A tyrosine on a helix of the target, a bacterial SirA family protein, offers its ring to the first helix of a 92-residue minibinder. All structures and binding outcomes described here are computed predictions rather than measurements.

Target sequence: MSETFPEHWEFDDEFDGGEETCGRVIINLYTYLKPMPPGYRILLISKDPAAPYEFPAWCRMTGNALLDMSHPYYLVEYKPQLKKE

Starting binder: SNELDKEVLKEMVEIFANNNKEIIKEYKDEMAEELLEAYDKGDYEKVLEIFVDYLGEKDPAKASFLKSFIKEIIKEGKAEEFAELIVEIILN

Each round changes binder residues in the running best, initially the starting design, and only improvements are carried forward.

## Round 1

What do D59→R/S64→A/S68→N do to binding? Predicted affinity decreases sharply. Originally, D59 forms a salt bridge with target R60, while the serines hydrogen-bond to target E54 and the G23 backbone. The variant cannot be placed reliably, so repulsion between the new arginine and target R60 is only a plausible cause.

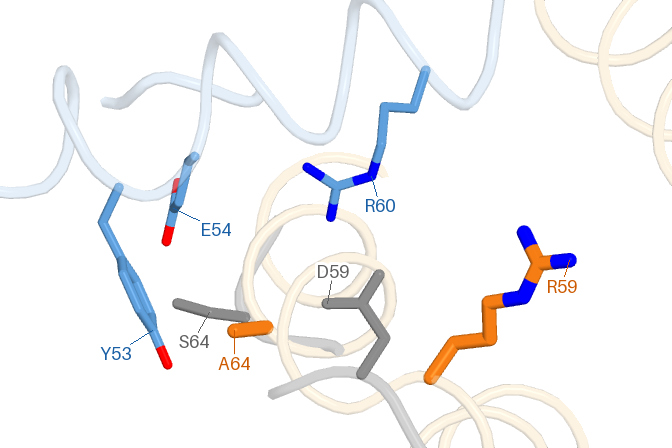
D59→R/S64→A overlaid on the earlier pose near target Y53, E54 and R60, with old side chains gray, new ones orange and target residues blue. These views use one predicted model apiece and draw its polar contacts as dashes; the text goes by what most predictions agree on, which may be fewer bonds.

## Round 2

How does I15→V/L55→M/E72→D fare? Predicted binding is greatly reduced. In helix 3, E72 hydrogen-bonds to target T21 and pairs with target R24, whereas the shorter aspartate manages only a bond to the R24 backbone. Valine also loses target Y30 and L82, so lost reach may matter at both positions.

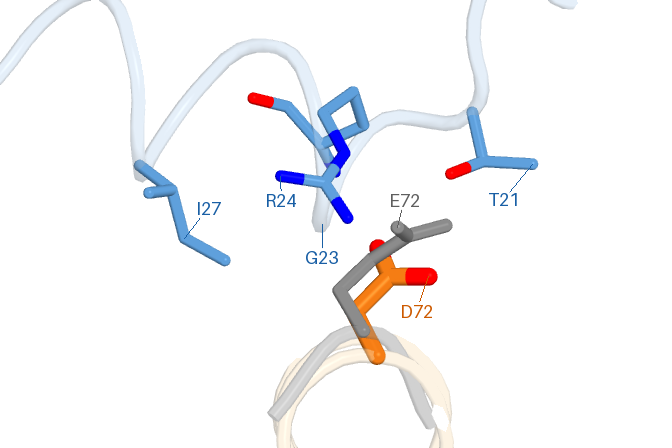
E72→D beside target T21, G23, R24 and I27.

## Round 3

What follows from V8→D/M12→I/A61→G? Predicted affinity increases, making this the running best. In helix 1, D8 still lies against target Y30 and adds a salt bridge to target K34, a possible source of the gain. I12 gives up target I27, and G61 only grazes target Y53.

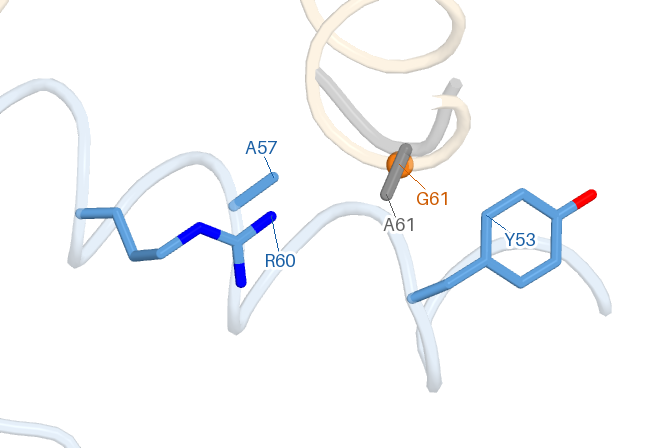
A61→G near target Y53, A57 and R60.

## Round 4

How does helix 3 take F65→L/F69→M/E72→F? The set is predicted to be harmful. Leucine loses the ring's contacts with target I26 and M61, although M69 picks up target I26. F72 rests against target R24 but cannot make glutamate's polar bonds.

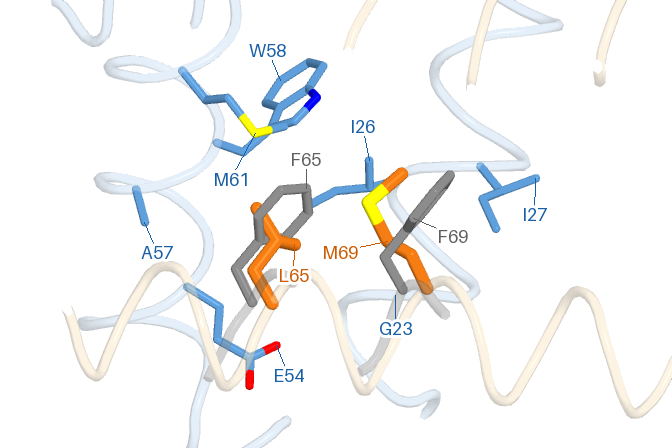
F65→L/F69→M among target G23, I26, I27, W58 and M61.

## Round 5

Do D8→E/I12→M/E14→M make a difference? Predicted binding is essentially unchanged, and the running best stays. E8 and M12 both keep touching target Y30. The salt bridge from position 8 disappears, suggesting that it is dispensable here.

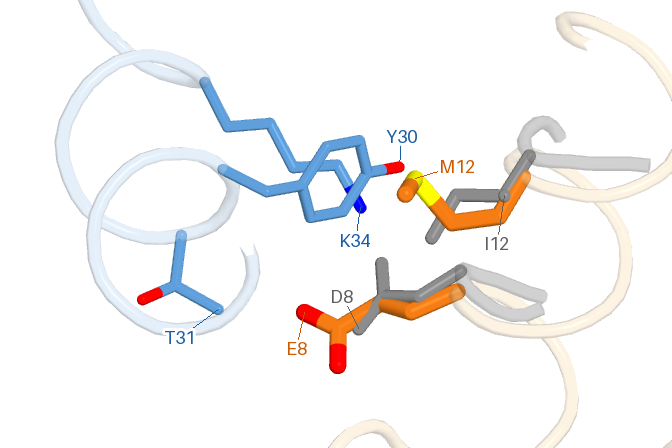
D8→E/I12→M beside target Y30, T31 and K34.

## Round 6

What is the effect of I12→L/N18→L? Predicted binding is improved, and both changes join the running best. Position 12 stays against target Y30, while position 18, previously without a stable partner, now meets target Q81. Extending helix 1's packing may explain the benefit.

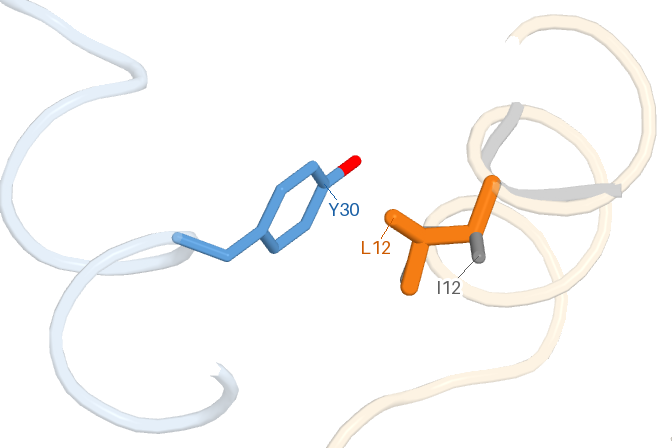
I12→L next to target Y30.

## Round 7

Where does E11→L/L12→F/E76→P lead? The set is predicted to be harmless, but is not kept. Salt bridges from E11 to target K34 and from E76 to target R24 vanish. In possible compensation, L11 nestles against target Y30 and L82, and binder D8 takes over the hydrogen bond to that tyrosine.

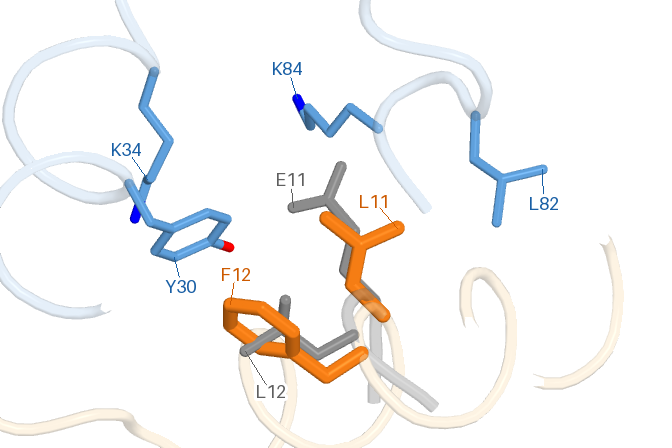
E11→L/L12→F near target Y30, K34, L82 and K84.

## Round 8

What happens with I15→Y/L18→H/K62→P? Predicted affinity decreases. Y15 gains hydrogen bonds to the backbone of target Q81, L82 and K83, but position 62 loses target M61, and the salt bridges of binder E11 and D59 break. Proline may also disturb helix 3.

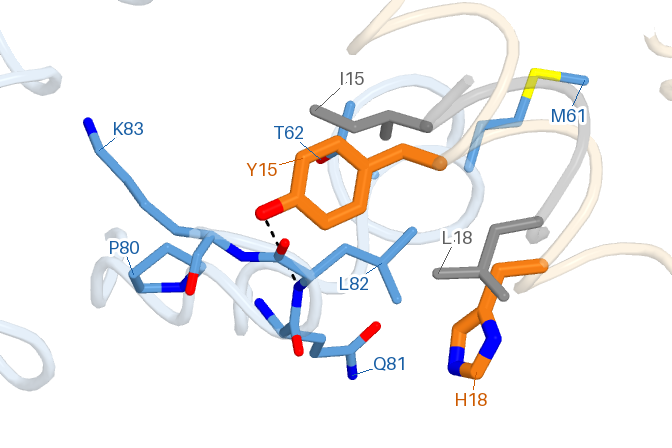
I15→Y/L18→H beside target T62, P80, Q81, L82 and K83.

## Round 9

How does the design respond to D59→E/E72→W? The pair is predicted to be very harmful. Despite keeping its charge, loop residue 59 lets go of target R60. Tryptophan retains only target I27, and its bulk may explain why nearby binder S68 and E76 lose their polar bonds.

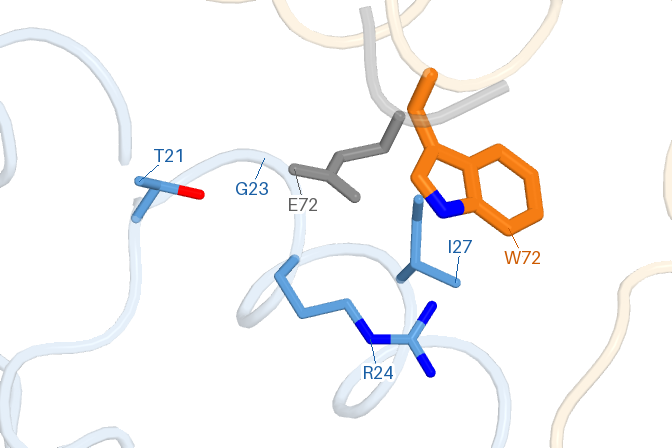
E72→W with target T21, G23, R24 and I27.

## Round 10

What comes of S1→D/D8→L/L66→V? Predicted binding is strongly reduced. D1 pairs with target R24 but approaches the like charge of target E20, and L8 cannot form a salt bridge to target K34. V66 still touches target M61, so the charge changes seem the likelier causes.

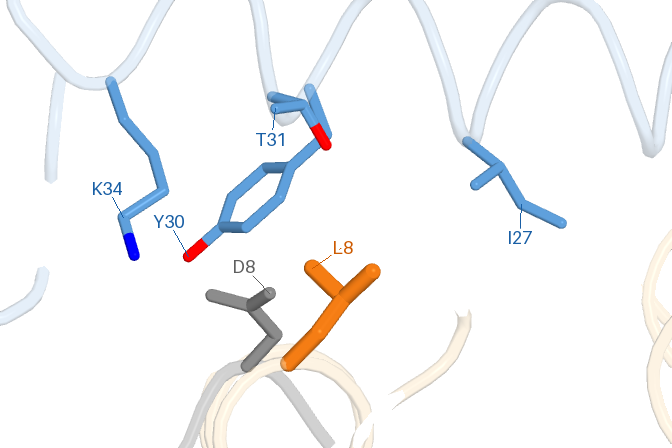
D8→L near target I27, Y30, T31 and K34.

## Round 11

How do E14→D/F16→Y/K62→Y affect binding? Predicted affinity decreases. The shorter D14 largely withdraws from target L82, yet Y16 keeps target M61 and Y62 spreads across target A57, R60 and M61. These contacts do not readily explain the decline.

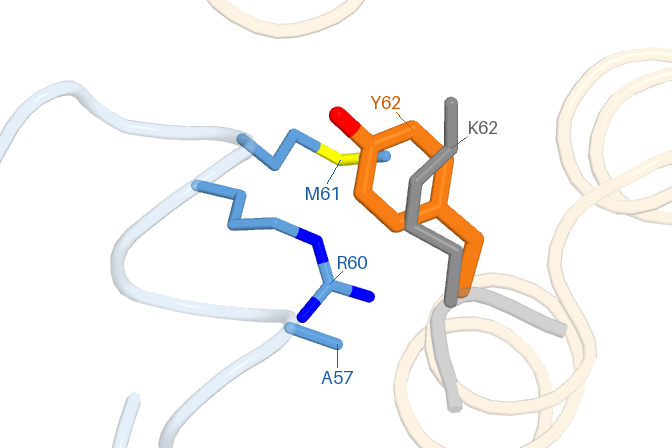
K62→Y beside target A57, R60 and M61.

## Round 12

What about E14→I/I15→V/D59→Y? Together they are predicted to be harmful. Positions 14 and 15 keep their partners, but uncharged Y59 forfeits the salt bridge to target R60. Binder E11 also loses its bridge to target K34, and binder L18 leaves target Q81.

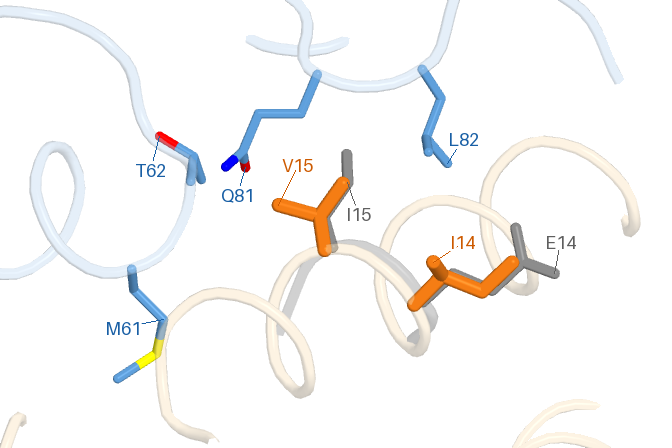
E14→I/I15→V near target M61, T62, Q81 and L82.

## Round 13

Do N19→V/S64→N matter? Predicted affinity decreases steeply. Valine cannot reproduce N19's hydrogen bonds to target Q81 and the M61 backbone, and N64 lacks serine's bond to target E54. Both still touch the target, which points to the missing hydrogen bonds.

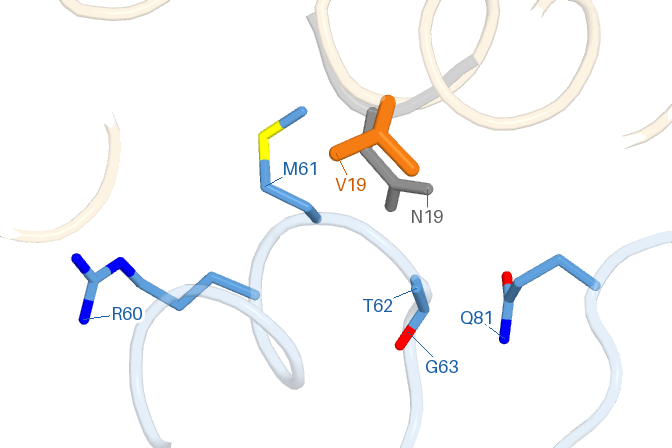
N19→V among target R60, M61, T62, G63 and Q81.

## Round 14

How does D29→P/K62→I/E72→D compare? Predicted binding is much reduced. I62 keeps target M61, but D72 again lacks the bond to target T21 and the salt bridge to target R24. Position 29 has no lasting target contact, though proline could distort helix 1.

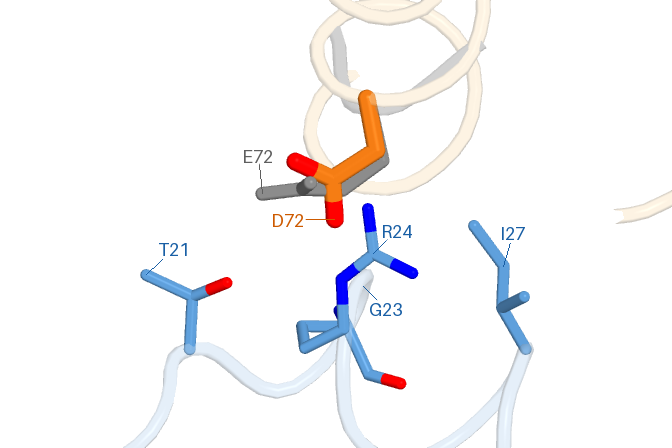
E72→D facing target T21, G23, R24 and I27.

## Round 15

What results from L4→F/D8→M? The pair is predicted to be harmful. In the opening loop, F4 holds target I27 but loses target Y30. M8 touches both, yet this nonpolar packing apparently fails to make up for the loss of leucine's fit or aspartate's charge.

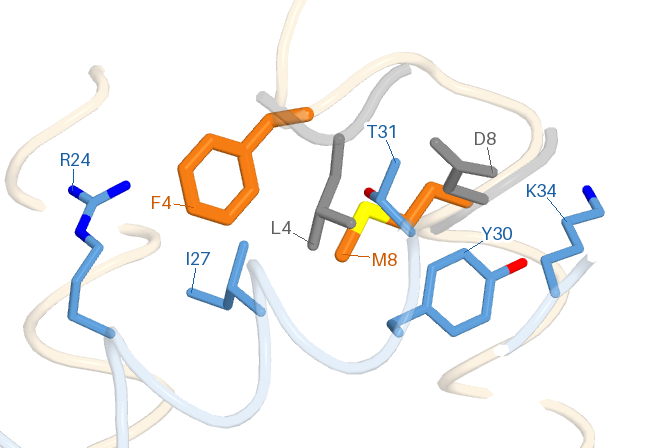
L4→F/D8→M near target R24, I27, Y30, T31 and K34.

## Round 16

How do K62→E/F65→Y/S68→A play out? Predicted affinity decreases greatly, even though E62 gains a salt bridge to target R60. Alanine removes the hydrogen bond to the target G23 backbone. Y65 keeps the same neighbors, but its hydroxyl may suit this largely nonpolar patch poorly.

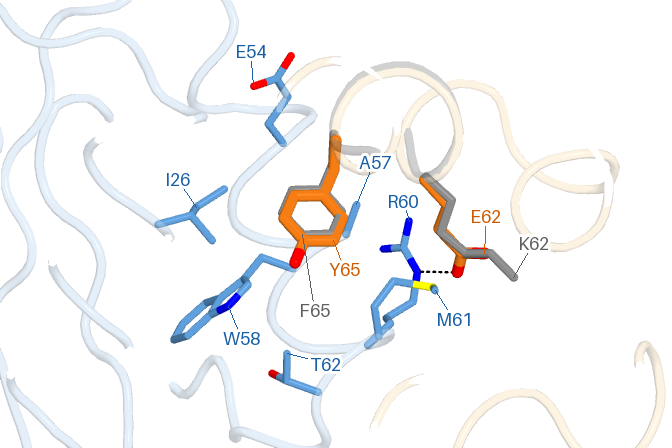
K62→E/F65→Y among target I26, E54, W58, R60 and M61.

## Round 17

What do S1→F/E11→S/E72→D bring? The set is predicted to be very harmful. F1 gains contact with target R24, but the short S11 loses glutamate's bonds to target Y30 and K34. D72 does form a salt bridge with target R24 this time, yet still misses target T21.

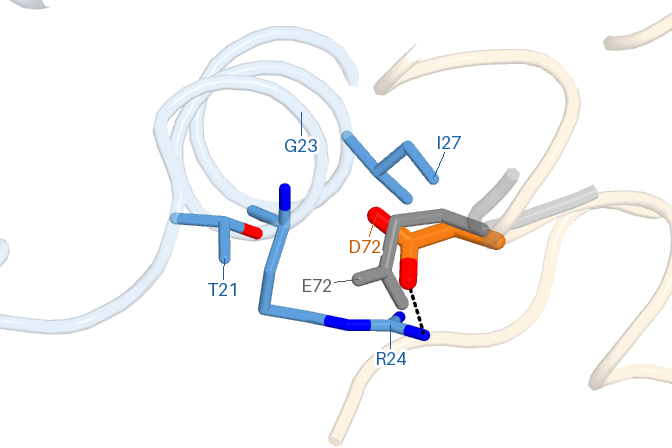
E72→D alongside target T21, G23, R24 and I27.

## Round 18

What is the outcome of L12→I/V52→A/E76→D? Predicted binding is improved, and this becomes the running best. I12 still touches target Y30, D76 preserves the salt bridge to target R24, and position 52 in helix 2 has no consistent target partner. The contacts leave the gain unexplained.

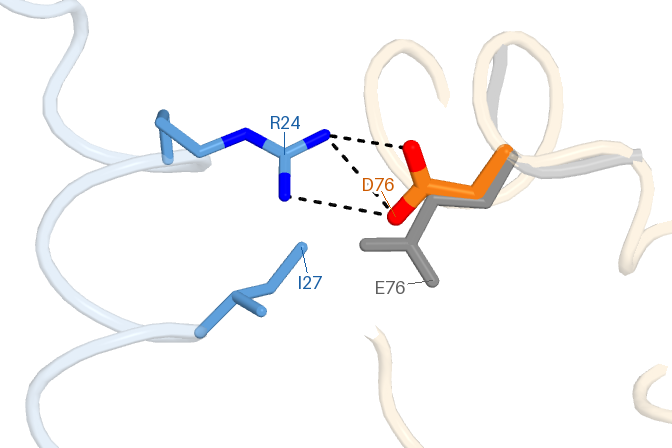
E76→D beside target R24 and I27.

## What the target wants

The best design overall comes from round 18 and carries V8→D/M12→I/N18→L/V52→A/A61→G/E76→D, with predicted binding greatly improved over the start.

Final binder: SNELDKEDLKEIVEIFALNNKEIIKEYKDEMAEELLEAYDKGDYEKVLEIFADYLGEKDPGKASFLKSFIKEIIKDGKAEEFAELIVEIILN

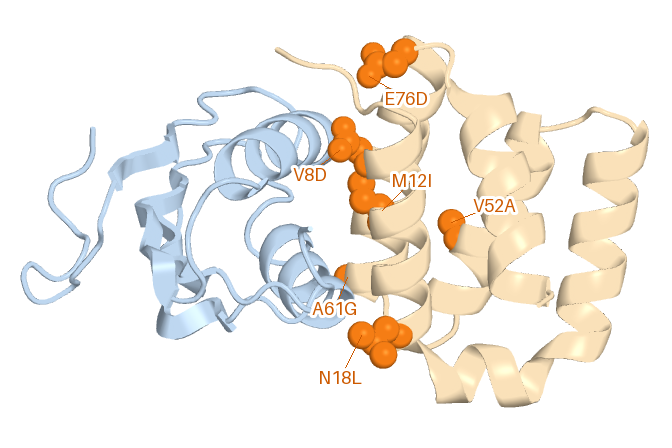
The final complex, with the target pale blue, the binder pale orange and side chains that differ from the start as orange spheres.

Because changes always come in groups, preferences at single positions are inferences. The predictions favor a nonpolar center, with binder F16, F65 and L66 around target M61, binder F69 on target I27, and binder L4 and I12 on target Y30. Position 12 accepts several hydrophobic side chains, while binder I15 and L18 extend the packing to target L82 and Q81.

Around this center, they favor polar groups of particular lengths: glutamate at 72 for target T21 and R24, aspartate at 59 for target R60, and an acid at 8 near target K34. Binder N19, S64 and S68 supply hydrogen bonds worth keeping. The predictions argue against shortening E72, making it aromatic, replacing D59 or F65, or giving up those hydrogen bonds for packing alone.